# Substitutions in an antibody Fv modelled against nucleoside 2-deoxyribosyltransferase

The target was nucleoside 2-deoxyribosyltransferase from Selenomonadaceae.

Target sequence: EHVGDLSLSTIEDKGDKAIYEQDTAWLRECDVVVAECTQVSLGVGYELAYAEAHNKEVHIFYRPNETQLSAMLSGNEYFKIHRYNSEDELLELVKKMWG

Starting Fv, numbered sequentially along each chain: VH: QVQLTESGPGLVAPSQSLSITCTVSGFSDIFTADHWVRQPPGKGLEWLVVIRASGTAYYNSALKSRLSISKDNSKSQVFLKMNSLQTDDTAMYYCARRSRMEYWGQGTTLTVSS VL: DIELTQSPATLSVTPGDSVSLSCRASQSVIDNLHWYQQKSHESPRLLIKYASESLSGIPSRFSGSGSGTDFTLSINSVETEDFGMYFCQQNYKPLTTFGGGTKLEIK

Backbone model:
């Protein structure tokens, strides 16, 4: 999931309330949230906080050679932070965690 | 349909350790959470522990020193171990699946008696 | 730990009555509160999730309301099959708790 797809500049004209209700309903329904946060928008930050408030297992992946993760994410012990620099490393992390 | 089945020893002496197994069928998604909950005879529900998809576990604070949870995704099984059993550990033991305990097993009775 | 207080402990009613069961949390759980029914000799059954969300297969006479610390389960026109225990459960942050339960019984 790309961070840029969640930017506020792309919010649809058809009703912000309907989009908000759909996205939060999806977050309530799942048990595990996975987010790629190399480029993080305000919307992604909100969704991560919402997931924490609803007791979801949250995993954050980012590439430290491209960005420094916000302290609001890296400093929150509720989140499981995973660092990777290549697709092969990401695949190995996923296999190790859920394999 | 989703089915959870608990199996355990039934009767155990005080001070012994207990292992109970929850076997899940009809739910292949490993990205979920599993709970253990117990109910002493004639009493309410007491949450014991959850294990998350990653294997991270959170325990009832009063019982944490005596409990452990683990799982084997390849067998669709979740395991509860409880040490230092006492007579007041006598209860029905349930496993439940999803964060909000959408699916429950039928329970297995544990009696701790000399 | 977040304590949940259910009241009343016992509620005696005649089929056809409408009732409300209360659950109060010792601190805000926002909407992360769920209701369960347990009939005699059965496992608990999830009735309402996230304070007010209905589930498929649950009769529409069951509804939930509230947020923060005060929550209500309502049963509109109680049927004989509804007698049993009702538990609320908060799932806010990793450590979850159940309320002590309300027994719904025939008058």
């Amino acid at each position: 999931e790309h961070v840029g797809d969640l930017s506020l500049s792309t919010i649809e004209d058809k009703g912000d309330k309907a989009i908000y209700e759909q996205d939060t309903a999806w977050l309530r329904e799942c048990d595990v949230v996975v987010a790629e946060c190399t480029q993080v928008s305000l919307g992604v930050g909100y969704e991560l906080a919402y997931a924490e408030a609803h007791n979801k297992e949250v995993h954050i992946f980012y590439r430290p050679n491209e960005t420094q993760l916000s302290a609001m994410l890296s400093g929150n012990e509720y989140f499981k932070i995973h660092r990777y620099n290549s697709e092969d490393e990401l695949l190995e992390l996923v296999k190790k965690m859920w394999g | 349909q989703v089915q959870l089945t608990e199996s355990g020893p039934g009767l155990v002496a005080p001070s012994q350790s207990l292992s109970i197994t929850c076997t899940v069928s009809g739910f292949s998604d490993i990205f979920t959470a599993d709970h253990w909950v117990r109910q002493p005879p004639g009493k309410g529900l007491e949450w014991l522990v959850v294990i998350r998809a990653s294997g991270t576990a959170y325990y009832n604070s009063a019982l944490k020193s005596r409990l452990s949870i683990s799982k084997d995704n390849s067998k669709s099984q979740v395991f509860l171990k409880m040490n230092s059993l006492q007579t007041d550990d006598t209860a029905m033991y349930y496993c439940a699946r999803r964060s909000r305990m959408e699916y429950w097993g039928q329970g297995t009775t544990l009696t701790v008696s000399s | 730990d977040i304590e949940l207080t259910q009241s009343p402990a016992t509620l005696s009613v005649t089929p056809g009555d409408s009732v409300s069961l209360s659950c109060r949390a010792s601190q805000s759980v926002i909407d992360n509160l769920h209701w369960y029914q347990q009939k005699s000799h059965e496992s608990p059954r999830l009735l309402i999730k996230y304070a007010s969300e209905s589930l498929s297969g649950i009769p529409s006479r069951f509804s939930g309301s509230g947020s923060g610390t005060d929550f209500t389960l309502s049963i509109n026109s109680v049927e004989t099959e509804d007698f049993g225990m009702y538990f609320c459960q908060q799932n806010y942050k990793p450590l979850t708790t159940f309320g002590g339960g309300t027994k719904l019984e025939i008058k």

All structures and effects on binding were computed from predicted models of the interface, and none was measured.

## 1. Light-chain Asn91

Changing light-chain asparagine 91 to aspartate was predicted to make little difference to binding. In CDR-L3, asparagine had packed against target Asn55 and hydrogen-bonded to it through side chain and backbone. Aspartate kept only the backbone bond. Other contacts shifted, including loss of the salt bridge from heavy-chain Arg100 to target Glu29. The starting sequence remained the working design.

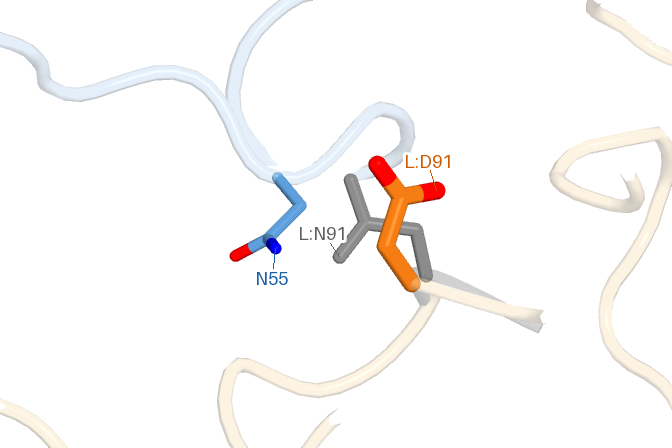
Light-chain asparagine 91 to aspartate beside target Asn55, with the old side chain gray, the new one orange and the target blue. Each close-up shows one of several predicted models, with close polar atoms joined by dashes; the discussion ignores those that don't recur across predictions.

## 2. Heavy-chain Arg100

The heavy-chain arginine 100 to proline variant had about the same predicted affinity as the working design and was not retained. This CDR-H3 arginine had formed salt bridges with target Glu29 and Asp31, whereas proline made no lasting contact. Relief of repulsion from nearby target Lys56 may have offset the loss.

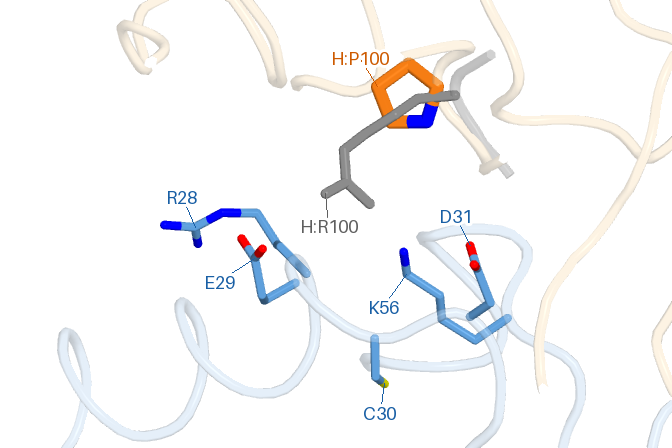
Heavy-chain arginine 100 to proline, with target Glu29, Asp31 and Lys56.

## 3. Light-chain Ile30

Substituting light-chain isoleucine 30 to threonine appeared to leave modelled affinity intact. Either side chain only grazed target Ala53 from CDR-L1, so polarity probably mattered little here. Light-chain Pro94 gained contact with target Asn55, while light-chain Tyr92 lost contact with target Ala53. Isoleucine was kept.

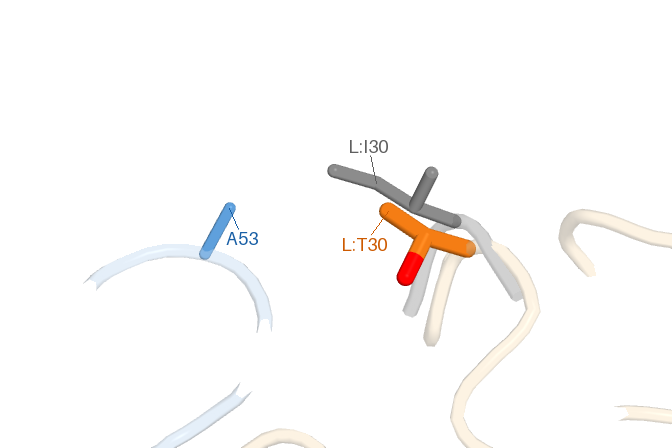
Light-chain isoleucine 30 to threonine, near target Ala53.

## 4. Heavy-chain Ile30

Evaluated computationally, heavy-chain isoleucine 30 to methionine looked neutral for binding. The CDR-H1 isoleucine had only brushed target Trp98, and the longer, more flexible methionine did no more. The working design was unchanged.

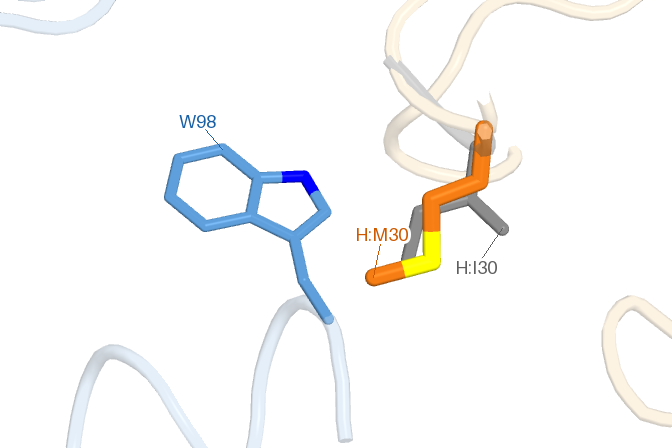
Heavy-chain isoleucine 30 to methionine, near target Trp98.

## 5. Heavy-chain Ser54

The net result of heavy-chain serine 54 to aspartate was improved predicted binding. In CDR-H2, serine had hydrogen-bonded to target Glu57 through side chain and backbone. Aspartate kept the backbone bond, lay against target Glu57 and His59, hydrogen-bonded to that histidine and formed a salt bridge with target Lys80.

These additions apparently outweighed the cost of placing a carboxylate near the negatively charged target Glu57. The substitution entered the working design.

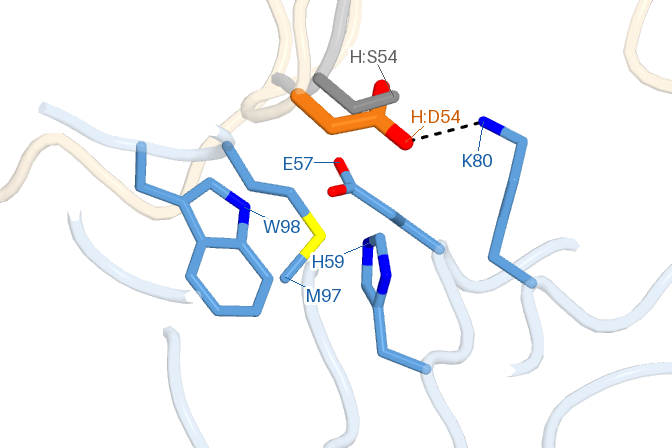
Heavy-chain serine 54 to aspartate, with target Glu57, His59 and Lys80.

## 6. Heavy-chain Thr32

Changing heavy-chain threonine 32 to alanine was expected to make binding neither tighter nor weaker. Alanine lacked the hydroxyl with which this CDR-H1 residue had hydrogen-bonded to target Asp31. The backbone of neighbouring heavy-chain Ala33 bonded to that aspartate instead, which may have compensated. Threonine was retained.

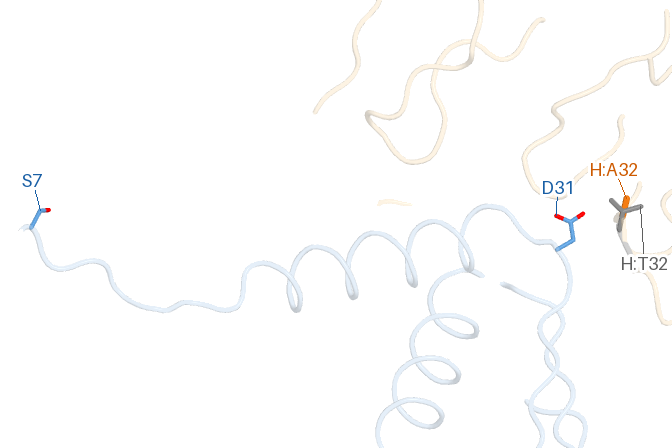
Heavy-chain threonine 32 to alanine, with target Ser7 and Asp31.

## 7. Light-chain Pro94

The light-chain proline 94 to glycine variant was on a par with the working design in predicted affinity. The proline ring in CDR-L3 had rested against target Asn55, and glycine replaced that contact with a backbone hydrogen bond to the same residue. The exchange seemed roughly even and was not carried forward.

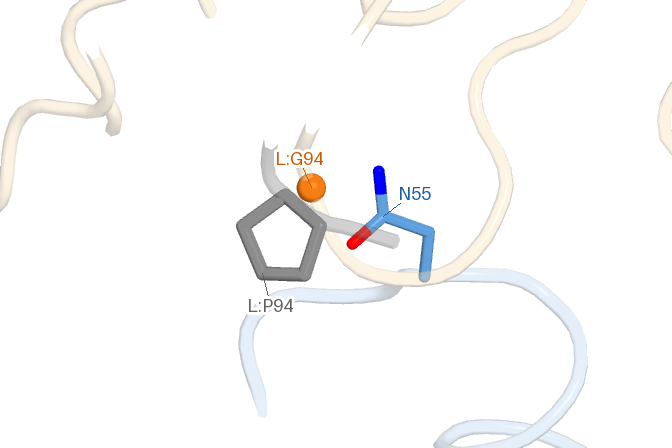
Light-chain proline 94 to glycine, beside target Asn55.

## 8. Light-chain Ile30

Substituting light-chain isoleucine 30 to valine seemed to preserve computed affinity. The shorter side chain gave up the marginal contact with target Ala53, and light-chain Tyr92 again lost its packing there. Together with the threonine result, this suggested that the position contributed little. Isoleucine stayed.

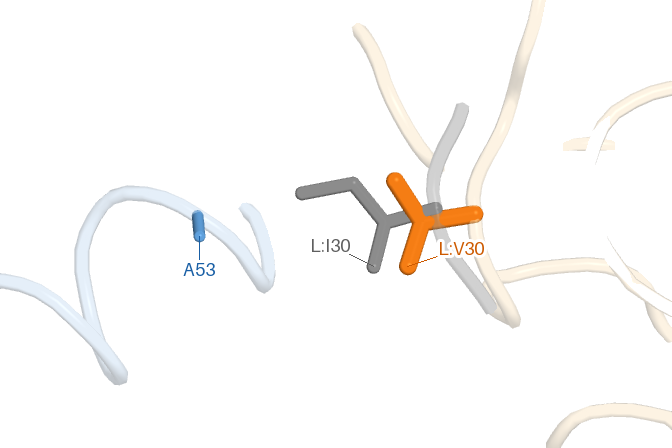
Light-chain isoleucine 30 to valine, near target Ala53.

## 9. Light-chain Asn32

When modelled, light-chain asparagine 32 to histidine looked detrimental to binding and was rejected. The CDR-L1 asparagine had hydrogen-bonded to the backbone of target His54, whereas histidine only packed against that residue.

Light-chain Asp31 exchanged its hydrogen bond to target His54 for a salt bridge with target Arg28. Light-chain Tyr50 and Tyr92 lost their packing against target His54 and Ala53, respectively. The bulkier ring may have unsettled its neighbours.

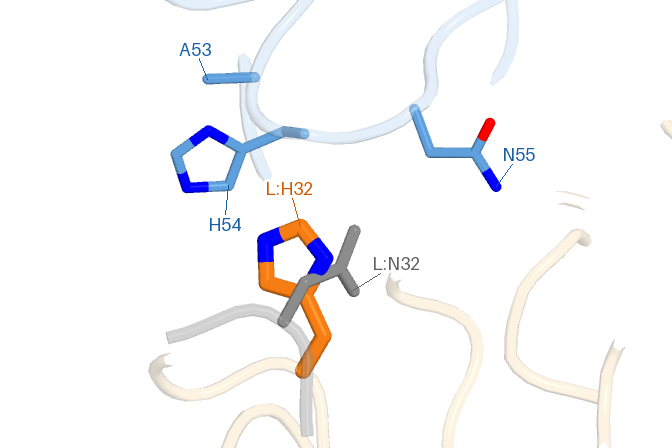
Light-chain asparagine 32 to histidine, with target Ala53, His54 and Asn55.

## 10. Heavy-chain Phe27

Overall, heavy-chain phenylalanine 27 to proline left predicted binding unaffected. Neither residue made persistent contact with the target from this part of CDR-H1, which probably explained the tolerance of so different a side chain. The substitution was not adopted.

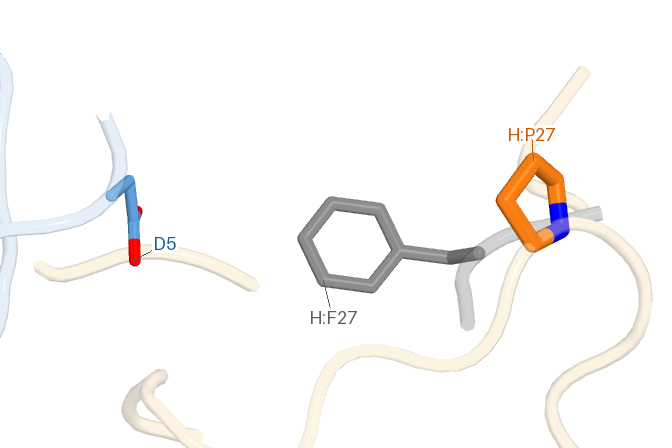
Heavy-chain phenylalanine 27 to proline, shown with target Asp5.

## 11. Heavy-chain Phe31

Changing heavy-chain phenylalanine 31 to leucine was predicted to have no appreciable effect on binding. The aromatic ring in CDR-H1 had lain against target Val32 and Trp98, while leucine reached only the tryptophan. A smaller hydrophobic side chain apparently sufficed for this nonpolar patch, but offered no advantage, and phenylalanine remained.

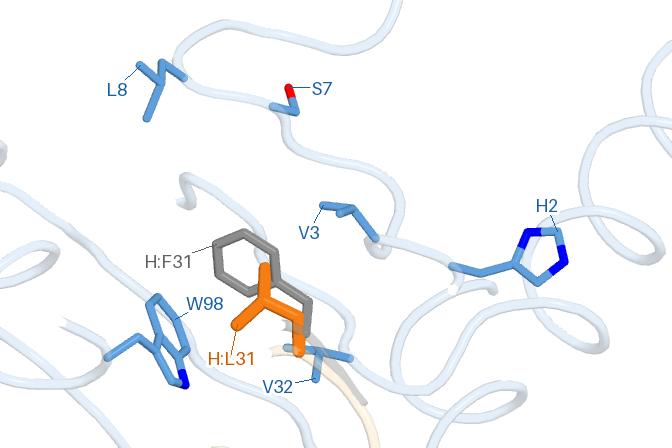
Heavy-chain phenylalanine 31 to leucine, with target Val3, Val32 and Trp98.

## 12. Heavy-chain Asp54

The heavy-chain aspartate 54 to asparagine variant showed a loss of predicted affinity. Asparagine preserved the backbone bond to target Glu57 and the packing against target Glu57 and His59. However, the hydrogen bond to target His59 and the salt bridge to target Lys80 disappeared, as did a hydrogen bond from heavy-chain Thr56 to that lysine.

Asparagine is close to aspartate in shape but uncharged, so the comparison pointed to the negative charge as the likely source of the gain over serine. Aspartate was kept.

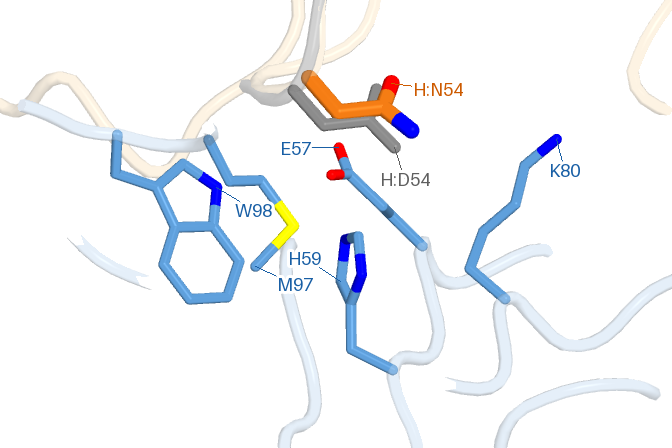
Heavy-chain aspartate 54 to asparagine, with target Glu57, His59 and Lys80.

## 13. Light-chain Asn32

Substituting light-chain asparagine 32 to serine appeared to maintain predicted affinity. Serine made only glancing contact with target His54 and did not bond to its backbone, and light-chain Tyr92 lost contact with target Ala53. Histidine had incurred these losses too, so they were unlikely to explain its penalty alone. The working design retained asparagine.

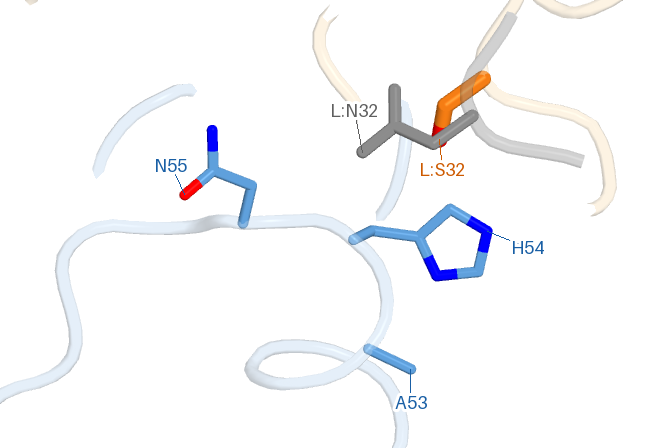
Light-chain asparagine 32 to serine, with target Ala53, His54 and Asn55.

## 14. Heavy-chain Ala53

In the models, heavy-chain alanine 53 to proline amounted to an even trade for binding. Proline has no backbone amide hydrogen, and this CDR-H2 position lost its hydrogen bond to target Glu57 while gaining packing against target Val32 and Glu57. The hydrogen bond to target Asp31 also passed from heavy-chain Thr32 to the backbone of heavy-chain Ala33. The substitution was set aside.

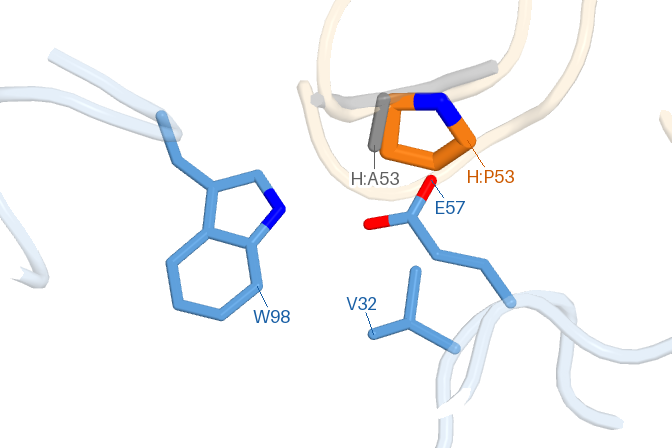
Heavy-chain alanine 53 to proline, with target Val32, Glu57 and Trp98.

## 15. Light-chain Asn32

On balance, light-chain asparagine 32 to proline did not alter predicted binding and was not kept. Like histidine, proline replaced the hydrogen bond to the target His54 backbone with packing, but it left neighbouring contacts in place. The tolerance of both serine and proline supported the inference that histidine had been too bulky.

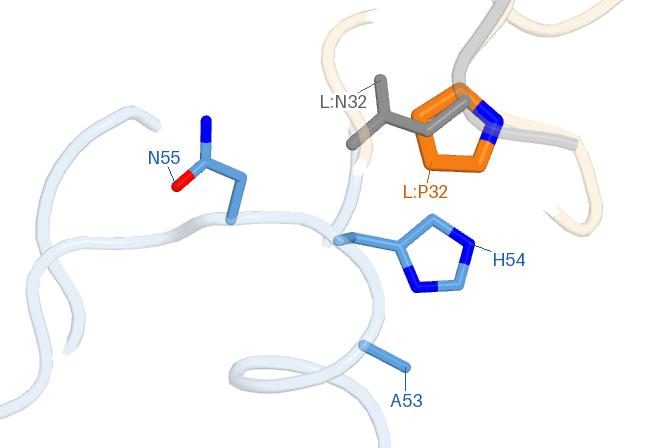
Light-chain asparagine 32 to proline, with target Ala53, His54 and Asn55.

## 16. Heavy-chain Arg98

Changing heavy-chain arginine 98 to alanine was expected to leave binding much as it was. The CDR-H3 arginine had formed a salt bridge with target Asp31 and hydrogen-bonded to the backbone of target Glu29. Alanine merely skimmed target His2 and Asp31. The contacts did not explain why this cost so little, although heavy-chain Arg100 still served the same acidic patch. Arginine was retained.

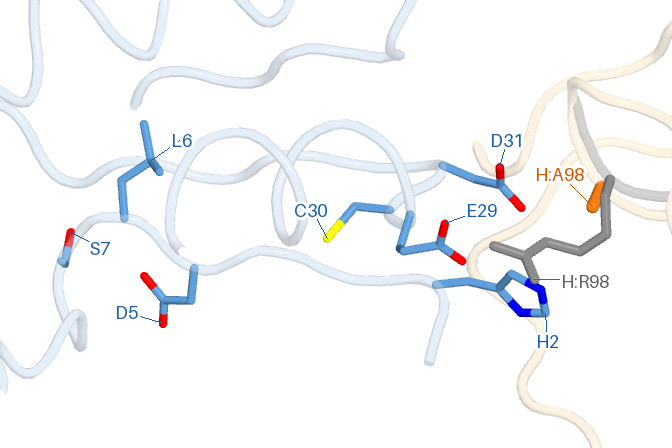
Heavy-chain arginine 98 to alanine, with target His2, Glu29 and Asp31.

## 17. Heavy-chain Ala33

The heavy-chain alanine 33 to proline variant gave a gain in predicted affinity and became the working design. Alanine had scarcely reached target Asp31, whereas the proline ring packed against it. Heavy-chain Arg52 lost its hydrogen bond to the backbone of target Asn55. The closer fit, perhaps aided by proline stiffening CDR-H1, presumably outweighed that loss.

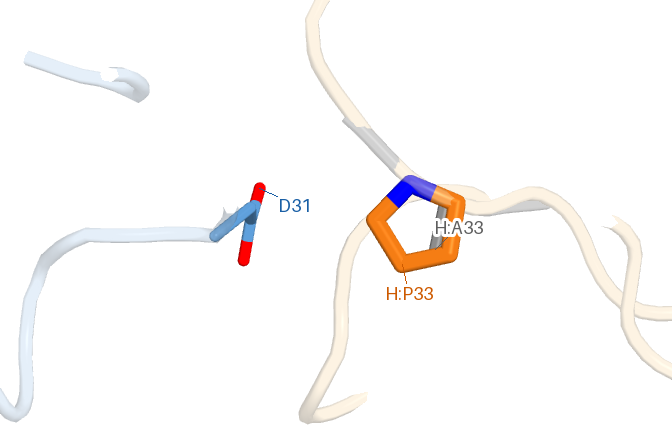
Heavy-chain alanine 33 to proline, beside target Asp31.

## 18. Heavy-chain Arg52

Substituting heavy-chain arginine 52 to tyrosine appeared to diminish predicted affinity sharply and was rejected. The CDR-H2 arginine had hydrogen-bonded to target Asn55 and Tyr78 while lying against target Glu57. Tyrosine kept the Asn55 and Glu57 contacts but lost the bond to Tyr78, and heavy-chain Asp54 no longer bonded to target His59.

A rigid, neutral ring probably could not reproduce the reach and hydrogen bonding of arginine. Removing a positive charge near target Glu57 may also have contributed.

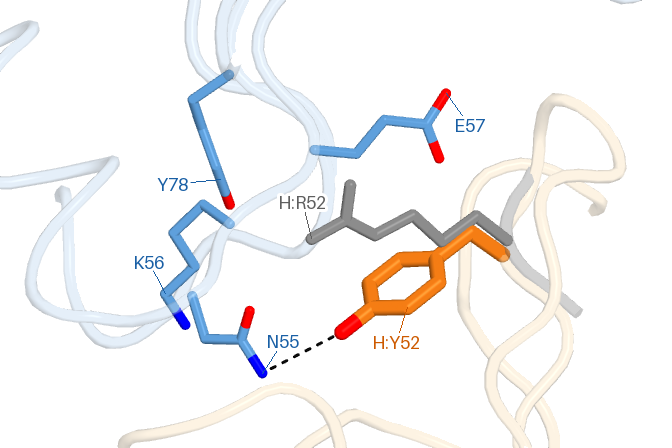
Heavy-chain arginine 52 to tyrosine, with target Asn55, Glu57 and Tyr78.

## Final design and target preferences

The best design carried heavy-chain serine 54 to aspartate and heavy-chain alanine 33 to proline. It was predicted to bind far better than the starting Fv, and its interface was modelled with confidence.

Final sequence: VH: QVQLTESGPGLVAPSQSLSITCTVSGFSDIFTPDHWVRQPPGKGLEWLVVIRADGTAYYNSALKSRLSISKDNSKSQVFLKMNSLQTDDTAMYYCARRSRMEYWGQGTTLTVSS VL: DIELTQSPATLSVTPGDSVSLSCRASQSVIDNLHWYQQKSHESPRLLIKYASESLSGIPSRFSGSGSGTDFTLSINSVETEDFGMYFCQQNYKPLTTFGGGTKLEIK

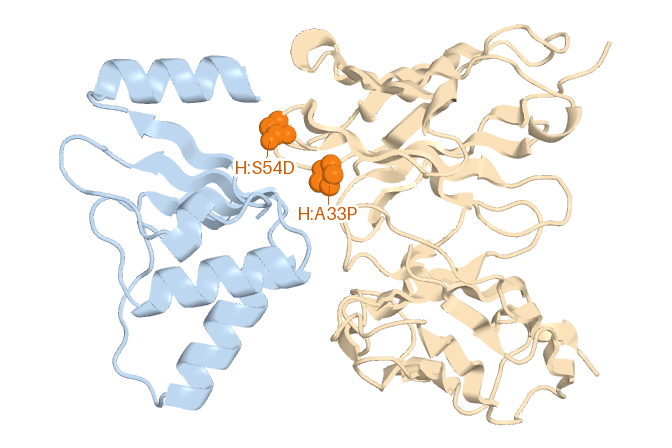
The final complex, with the target pale blue, the binder pale orange and the side chains that differ from the start as orange spheres.

The predictions placed the clearest requirements in CDR-H2. They favored arginine at heavy-chain 52, bonding to target Asn55 and Tyr78, and a carboxylate at heavy-chain 54, engaging target His59 and Lys80. In CDR-H1, they favored proline over alanine at heavy-chain 33, against target Asp31, and accepted either phenylalanine or leucine at heavy-chain 31, against target Trp98.

Heavy-chain Arg98 and Arg100 complemented target Glu29 and Asp31, although each could be replaced singly without a clear predicted cost. The light chain covered target Arg28 and Ala53 to Lys56, partly through light-chain Tyr50 and Glu53, which were not varied. Light-chain 32 accepted the compact asparagine, serine and proline.

The predictions argued against tyrosine at heavy-chain 52 most strongly, and also against neutral serine or asparagine at heavy-chain 54 and the bulkier histidine at light-chain 32.